Target: Small nuclear ribonucleoprotein E from Agaricomycotina, sequence MSGRKVMVQPINIIFSHLQKHNRVAIWLYDNNDFRIEAYIIGFDEFMNVVLDDAEEVYDCGAKPGKEVPPRRELGRILLKGDNITLIQPVTA
Starting binder, a nanobody numbered sequentially from its first residue: QVQLQESGGGLVMTGGSLRLSCAVSGRTFSVSTMAWFRQAPGKEREFVSGMLLRRGRTYSADSVKDRFTISRDKTKNTVYLQMNSLKPEDTAVYYCAAISARRAFFSIKGEFYDYWGQGTQVTVSS

Every structure and every outcome described here is computed; none of it has been measured in a laboratory.

### Step 1: F105Y/I108L

The reference is the starting nanobody. In its long CDR3 loop, F105 lies against G42, F43 and V50 of the target, and I108 rests on the target's L18. What happens when F105 becomes tyrosine and I108 becomes leucine together?

Result: The pair is disfavored by the calculation, and the reference stays as it is. The model settles on no reliable placement for either new side chain, so there are no new contacts to compare. Both swaps are modest in size, and nothing visible explains the loss or shows which edit causes it.

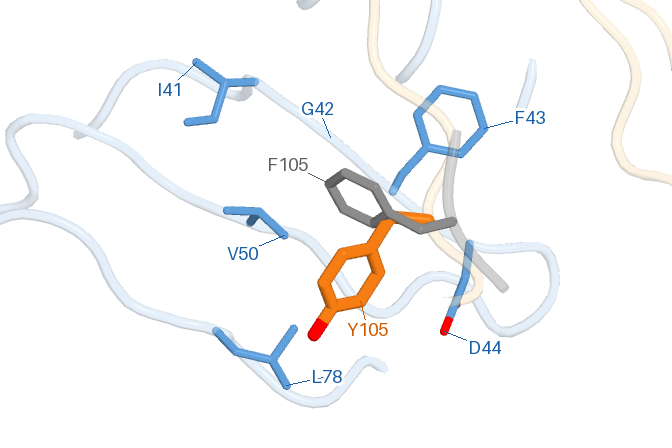
Close-up of F105Y with target residues I41, G42, F43, D44, V50 and L78; the old side chain is gray, the new one orange and the target blue. Here and below, any dashes link polar atoms that lie close in one sampled model; the text counts only contacts that most of the models share.

### Step 2: L52F

L52 sits in CDR2 and only grazes the target's E45. Does a phenylalanine here change the interface?

Result: The edit is predicted to boost binding, and L52F joins the reference. F52 now lies against F43, D44 and E45 of the target, while R57, also in CDR2, gains a hydrogen bond to the target's N12. The likely reason is size: a broad aromatic ring covers surface that leucine leaves mostly open, including the greasy F43.

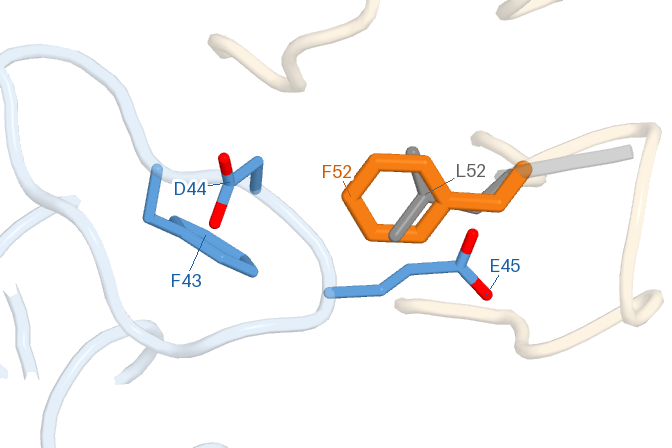
Close-up of L52F beside target residues F43, D44 and E45.

### Step 3: F106L/S107T

In CDR3, F106 nestles against the target's F15 and F43, and its backbone pairs with the backbone of F43. Next to it, the side chain of S107 hydrogen-bonds to the backbone of the target's I41. Can leucine and threonine take over these two jobs?

Result: The calculation strongly disfavors the pair, so neither edit is kept. The new side chains have no dependable modelled position. The size of the drop is surprising, since leucine is still greasy and threonine still carries a hydroxyl, and the contacts offer no explanation.

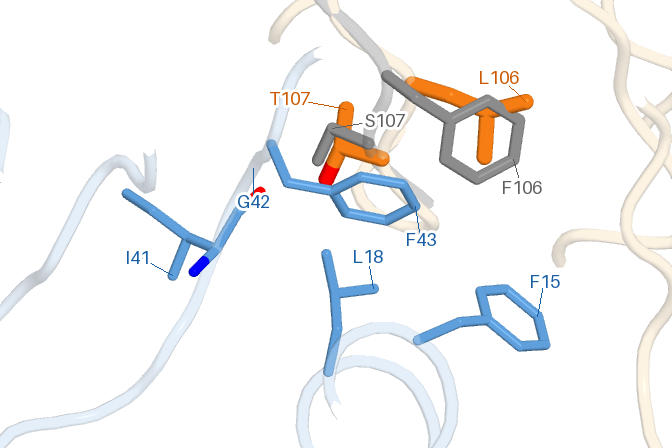
Close-up of F106L/S107T, laid onto the earlier design's pose, with target residues F15, L18, I41, G42 and F43.

### Step 4: S107T

What if S107T is made alone, with F106 left in place? The residue at stake is the serine whose side chain bonds to the backbone of the target's I41.

Result: The edit is predicted to be neutral, and the reference keeps its serine. T107 forms the same hydrogen bond to the I41 backbone, presumably because threonine retains the hydroxyl. On its own, then, this edit does not account for the large loss in step 3.

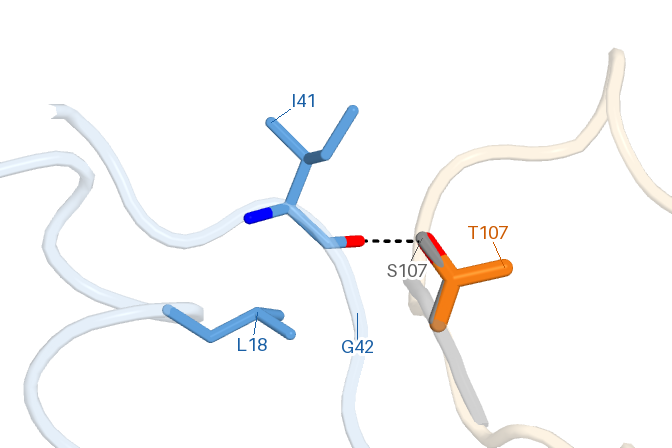
Close-up of S107T with target residues L18, I41 and G42.

### Step 5: S32A/F106L/I108T

F106L returns, this time with two other edits. S32, in CDR1, has no steady contact with the target. F106 touches the target's F15 and F43 and pairs with the F43 backbone, and I108 lies on L18 and Q19. How does the trio fare?

Result: It is predicted to be beneficial, and all three edits enter the reference. L106 preserves both phenylalanine contacts and the backbone pairing, and T108 still covers L18 and Q19. Nearby, F105 trades its contact with the target's G42 for one with L78, and F112 gains V50. Leucine is evidently greasy enough to sit beside F15 and F43, but the gain belongs to the group, and no single edit can claim it.

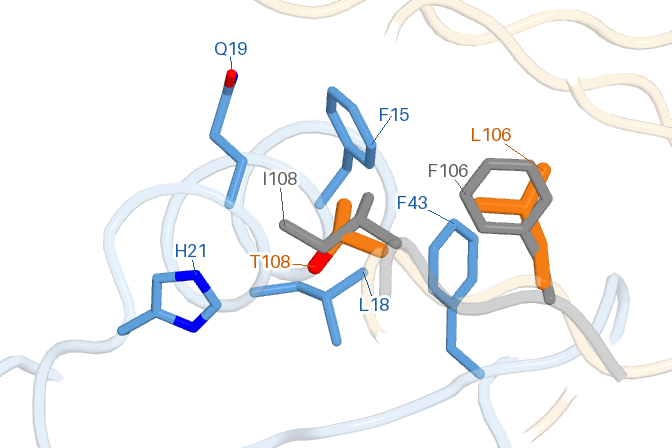
Close-up of F106L/I108T with target residues F15, L18, Q19, H21 and F43.

### Step 6: F52L/F105Y

F52 now covers the target's F43, D44 and E45, and F105 reaches F43, D44, V50 and L78. What if position 52 goes back to leucine while F105 becomes tyrosine?

Result: The pair is predicted to diminish binding severely, and the reference is unchanged. Neither replacement is placed with any certainty. Giving up the ring at 52 probably costs something, in line with the gain in step 2, but the share due to Y105 cannot be separated.

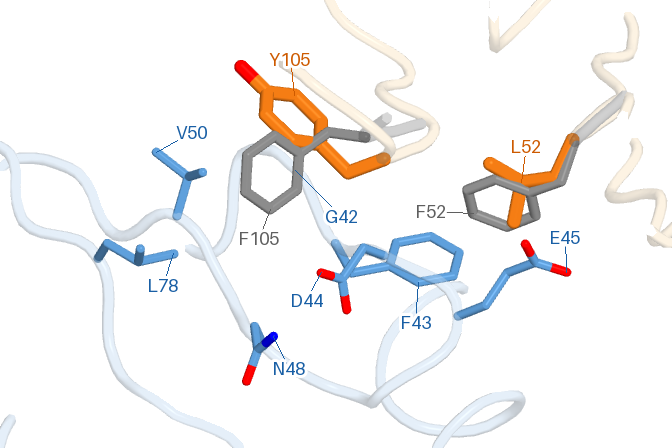
Close-up of F52L/F105Y, laid onto the earlier design's pose, with target residues G42, F43, D44, E45, N48, V50 and L78.

### Step 7: L106Y

L106 sits beside F15 and F43 of the target, with its backbone paired to that of F43. Would a tyrosine be accepted in the same spot?

Result: This single edit is strongly disfavored, and L106 stays. The predicted contacts are lost to an uncertain pose. Phenylalanine holds this position in the starting design, so an aromatic ring alone is not the obvious problem; the polar hydroxyl that tyrosine brings to a greasy site may be.

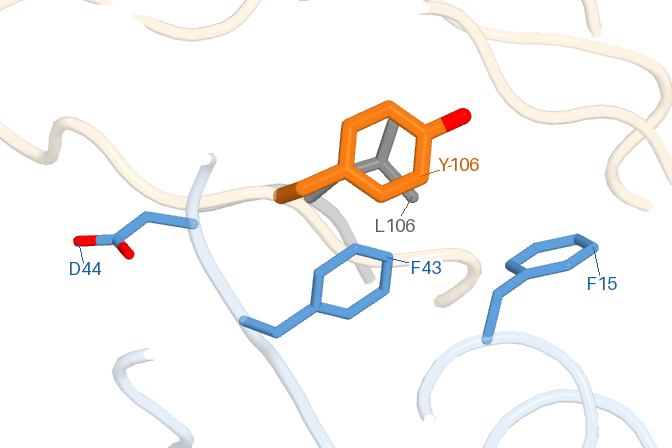
Close-up of L106Y with target residues F15, F43 and D44.

### Step 8: T108V

T108 lies over the target's L18 and Q19. Does it matter if its hydroxyl is exchanged for a methyl group, as valine does?

Result: Hardly at all: the edit is predicted to be neutral, and the reference keeps threonine. V108 holds on to L18 but no longer touches Q19. The two side chains are close in size, which may be why one replaces the other so easily, and the hydroxyl seems not to be essential.

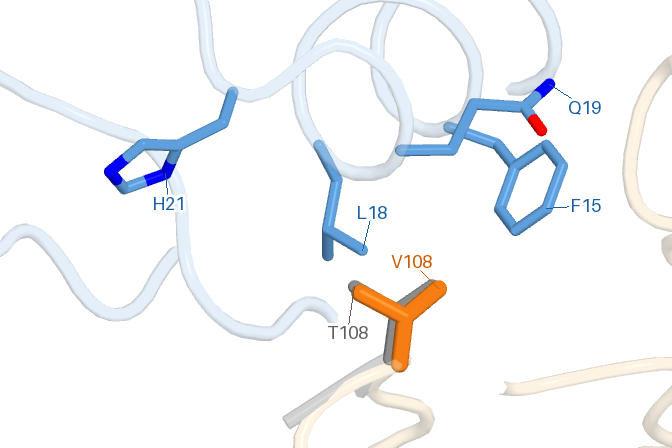
Close-up of T108V with target residues F15, L18, Q19 and H21.

### Step 9: F105R

F105 touches F43, D44, V50 and L78 of the target. Can a long, positively charged arginine stand in for this aromatic ring?

Result: The calculation sees no real difference, and F105 remains in the reference. R105 keeps its contacts with F43 and V50 but gives up those with D44 and L78. Arginine's long carbon chain can probably cover part of the greasy surface, enough to offset what the ring provided.

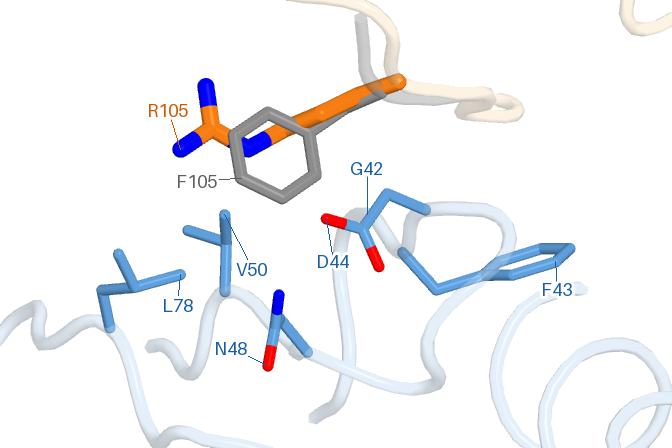
Close-up of F105R with target residues G42, F43, D44, N48, V50 and L78.

### Step 10: F52Y/R55V

Both edits fall in CDR2. F52 covers the target's F43, D44 and E45, and R55 lies against E45. What follows if the first becomes tyrosine and the second valine?

Result: The pair is predicted to be highly deleterious, so both original residues stay. No trustworthy position emerges for Y52 or V55. One plausible cost is the loss of R55's positive charge next to the acidic E45, though the effect of Y52 is mixed in and cannot be ruled out.

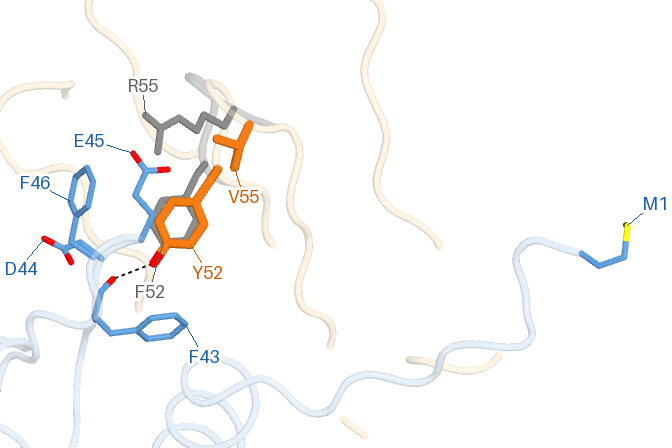
Close-up of F52Y/R55V with target residues M1, F43, D44, E45 and F46.

### Step 11: A104F

A104, near the tip of CDR3, makes only slight contact with the target's F43 and D44. Is there room to gain by filling this spot with phenylalanine?

Result: The edit is disfavored by the calculation, and alanine is retained. F104 does lie against D44, but F112 elsewhere in the loop loses its contact with the target's V50. A greasy ring gains little from a charged aspartate, so this looks like a poor exchange.

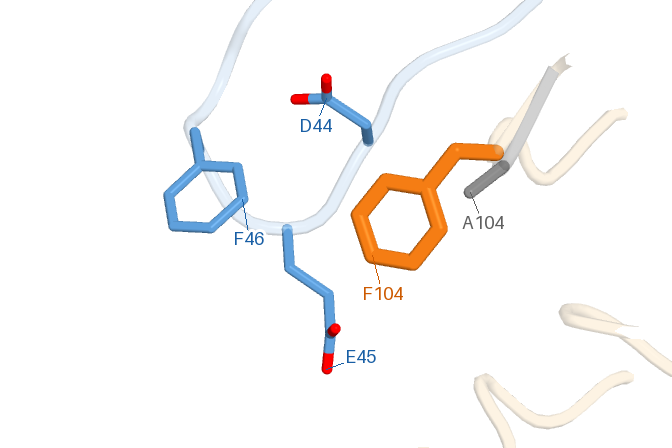
Close-up of A104F with target residues D44, E45 and F46.

### Step 12: L106R

Position 106 comes up again, where leucine meets the target's F15 and F43 and its backbone pairs with F43. How does a charged arginine do here?

Result: It is predicted to diminish binding by a wide margin, and L106 holds its place. The modelled contacts give way to an unsettled pose. A positive charge is probably costly between two phenylalanines, which offer it no opposite charge.

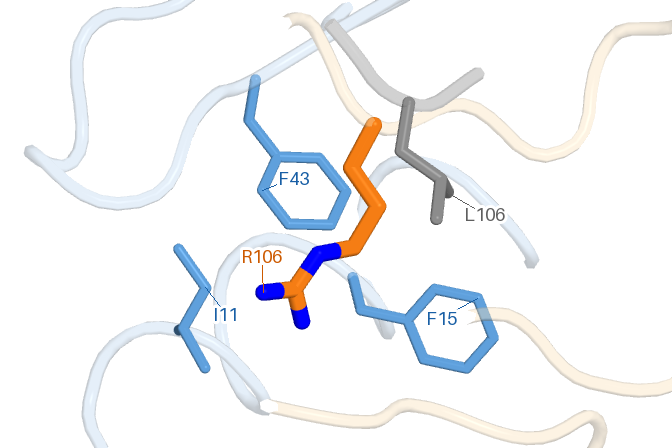
Close-up of L106R with target residues I11, F15 and F43.

### Step 13: R57S/K109R

R57 in CDR2 has only light contact with the target's I11 and E45. K109 in CDR3 lies along I41. What do serine at 57 and arginine at 109 do together?

Result: The pair is favored, and both edits join the reference. R109 stays on I41 and adds a salt bridge with the target's D52, although it also sits near the like-charged R76. S57 keeps a faint contact with E45, and Y59 gains one with I11. The new salt bridge is the likeliest source of the improvement, but the contribution of R57S is not isolated.

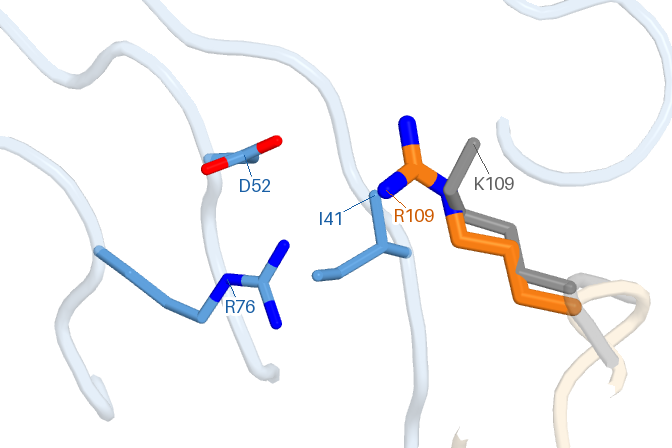
Close-up of K109R with target residues I41, D52 and R76.

### Step 14: L106Y/S107R

L106 touches F15 and F43 of the target, and the S107 side chain bonds to the backbone of I41. Does tyrosine at 106 fare differently when arginine replaces the serine beside it?

Result: No. The pair is strongly disfavored, and the reference does not move. Neither new side chain has a reliable placement. L106Y alone gives a similarly large loss in step 7, so it may suffice to explain this one; what S107R adds remains unknown.

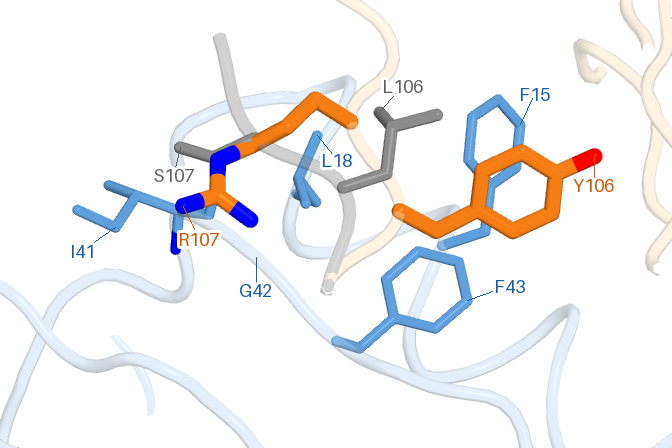
Close-up of L106Y/S107R with target residues F15, L18, I41, G42 and F43.

### Step 15: Y59G/T108L/F112Y

Y59 in CDR2 touches the target's I11, N12, F15 and F43. In CDR3, T108 covers L18 and Q19, and F112 lies against I41, G42 and V50. What if they become glycine, leucine and tyrosine?

Result: The trio is predicted to be deleterious, and by a large amount, so none of it is carried forward. G59 retains only a trace of contact with F15. L108 adds F15 to its neighbors, while Y112 keeps I41, loses G42 and V50, and hydrogen-bonds to the target's R76. Glycine has no side chain to replace the tyrosine ring, which is probably a major cost, though the three effects are not separated.

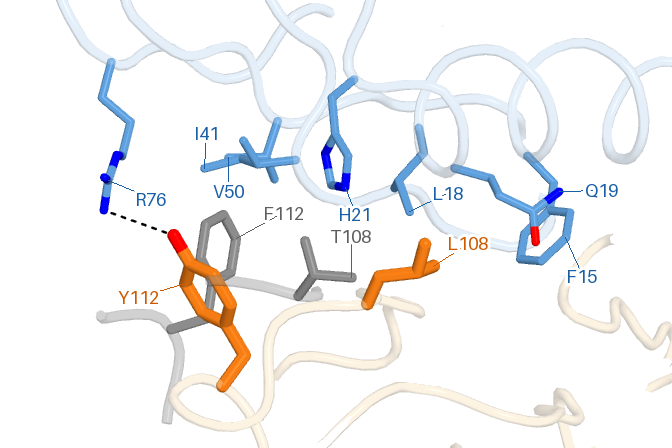
Close-up of T108L/F112Y with target residues F15, L18, Q19, H21, I41, V50 and R76.

### Step 16: T33V/F105W

T33 in CDR1 has no steady contact with the target. F105 touches F43, D44, V50 and L78. What does a valine at 33 bring, combined with the larger tryptophan ring at 105?

Result: The pair is predicted to boost binding, and both edits are adopted. W105 keeps all of F105's contacts and adds the target's N48. In exchange, Y59 loses I11 and D62 loses some contact with Q19. The wider aromatic surface of tryptophan probably helps, but V33 still touches nothing steadily, and its share is unknown.

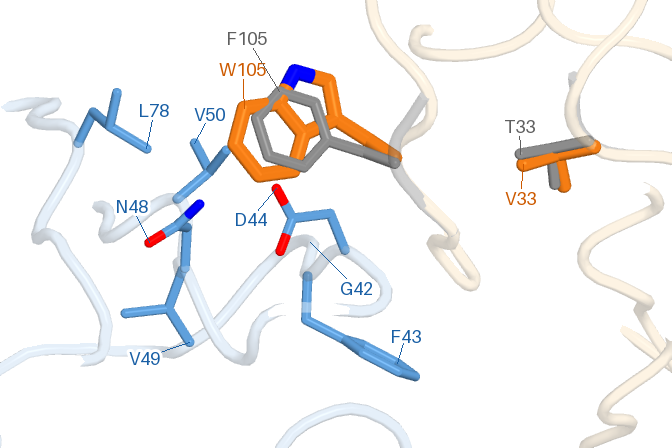
Close-up of F105W/T33V with target residues G42, F43, D44, N48, V49, V50 and L78.

### The final design

The reference after step 16 is the overall best, and it is predicted to bind far better than the starting nanobody. It carries S32A, T33V, L52F, R57S, F105W, F106L, I108T and K109R: QVQLQESGGGLVMTGGSLRLSCAVSGRTFSVAVMAWFRQAPGKEREFVSGMFLRRGSTYSADSVKDRFTISRDKTKNTVYLQMNSLKPEDTAVYYCAAISARRAWLSTRGEFYDYWGQGTQVTVSS

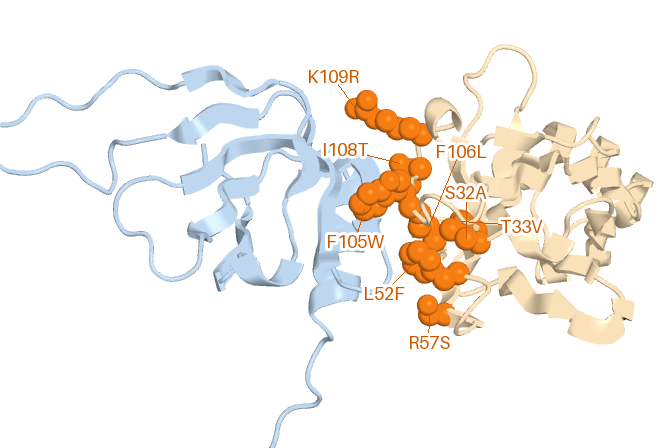
The whole final complex, with the target in pale blue, the binder in pale orange and the side chains that differ from the start shown as orange spheres.

### What this target wants from a binder

The predictions favor a greasy core facing the target's F15 and F43. Position 106 is the most sensitive: leucine serves well there, while tyrosine and arginine each cause a large loss alone. Leucine also appears in the failed pair of step 3, so its surroundings matter.

Around that core, broad aromatic rings are favored. Phenylalanine at 52 helps on its own, and leucine or tyrosine there appears only in losing pairs. At 105, tryptophan is the best choice seen, though it arrives with T33V; arginine is tolerated, and tyrosine occurs only in losing pairs. Keeping Y59 and F112 looks prudent, since their replacements were tried only within one losing trio.

Charge pays at the edges, where it meets its opposite. R109 reaches D52, R54 and R55 face E45, and E111 pairs with R76. Of these, only 109 and 55 were varied, always alongside another edit.

Position 107 calls for a small side chain with a hydroxyl, serine or threonine, to bond with the I41 backbone. Position 108 accepts threonine or valine equally well over L18. D62, which hydrogen-bonds to Q19, and F47, which rests on F15, were never changed, so keeping them is only a cautious default.

What the predictions advise against is a polar or charged group at 106, a bulky ring at 104, and the loss of the aromatic ring at 52.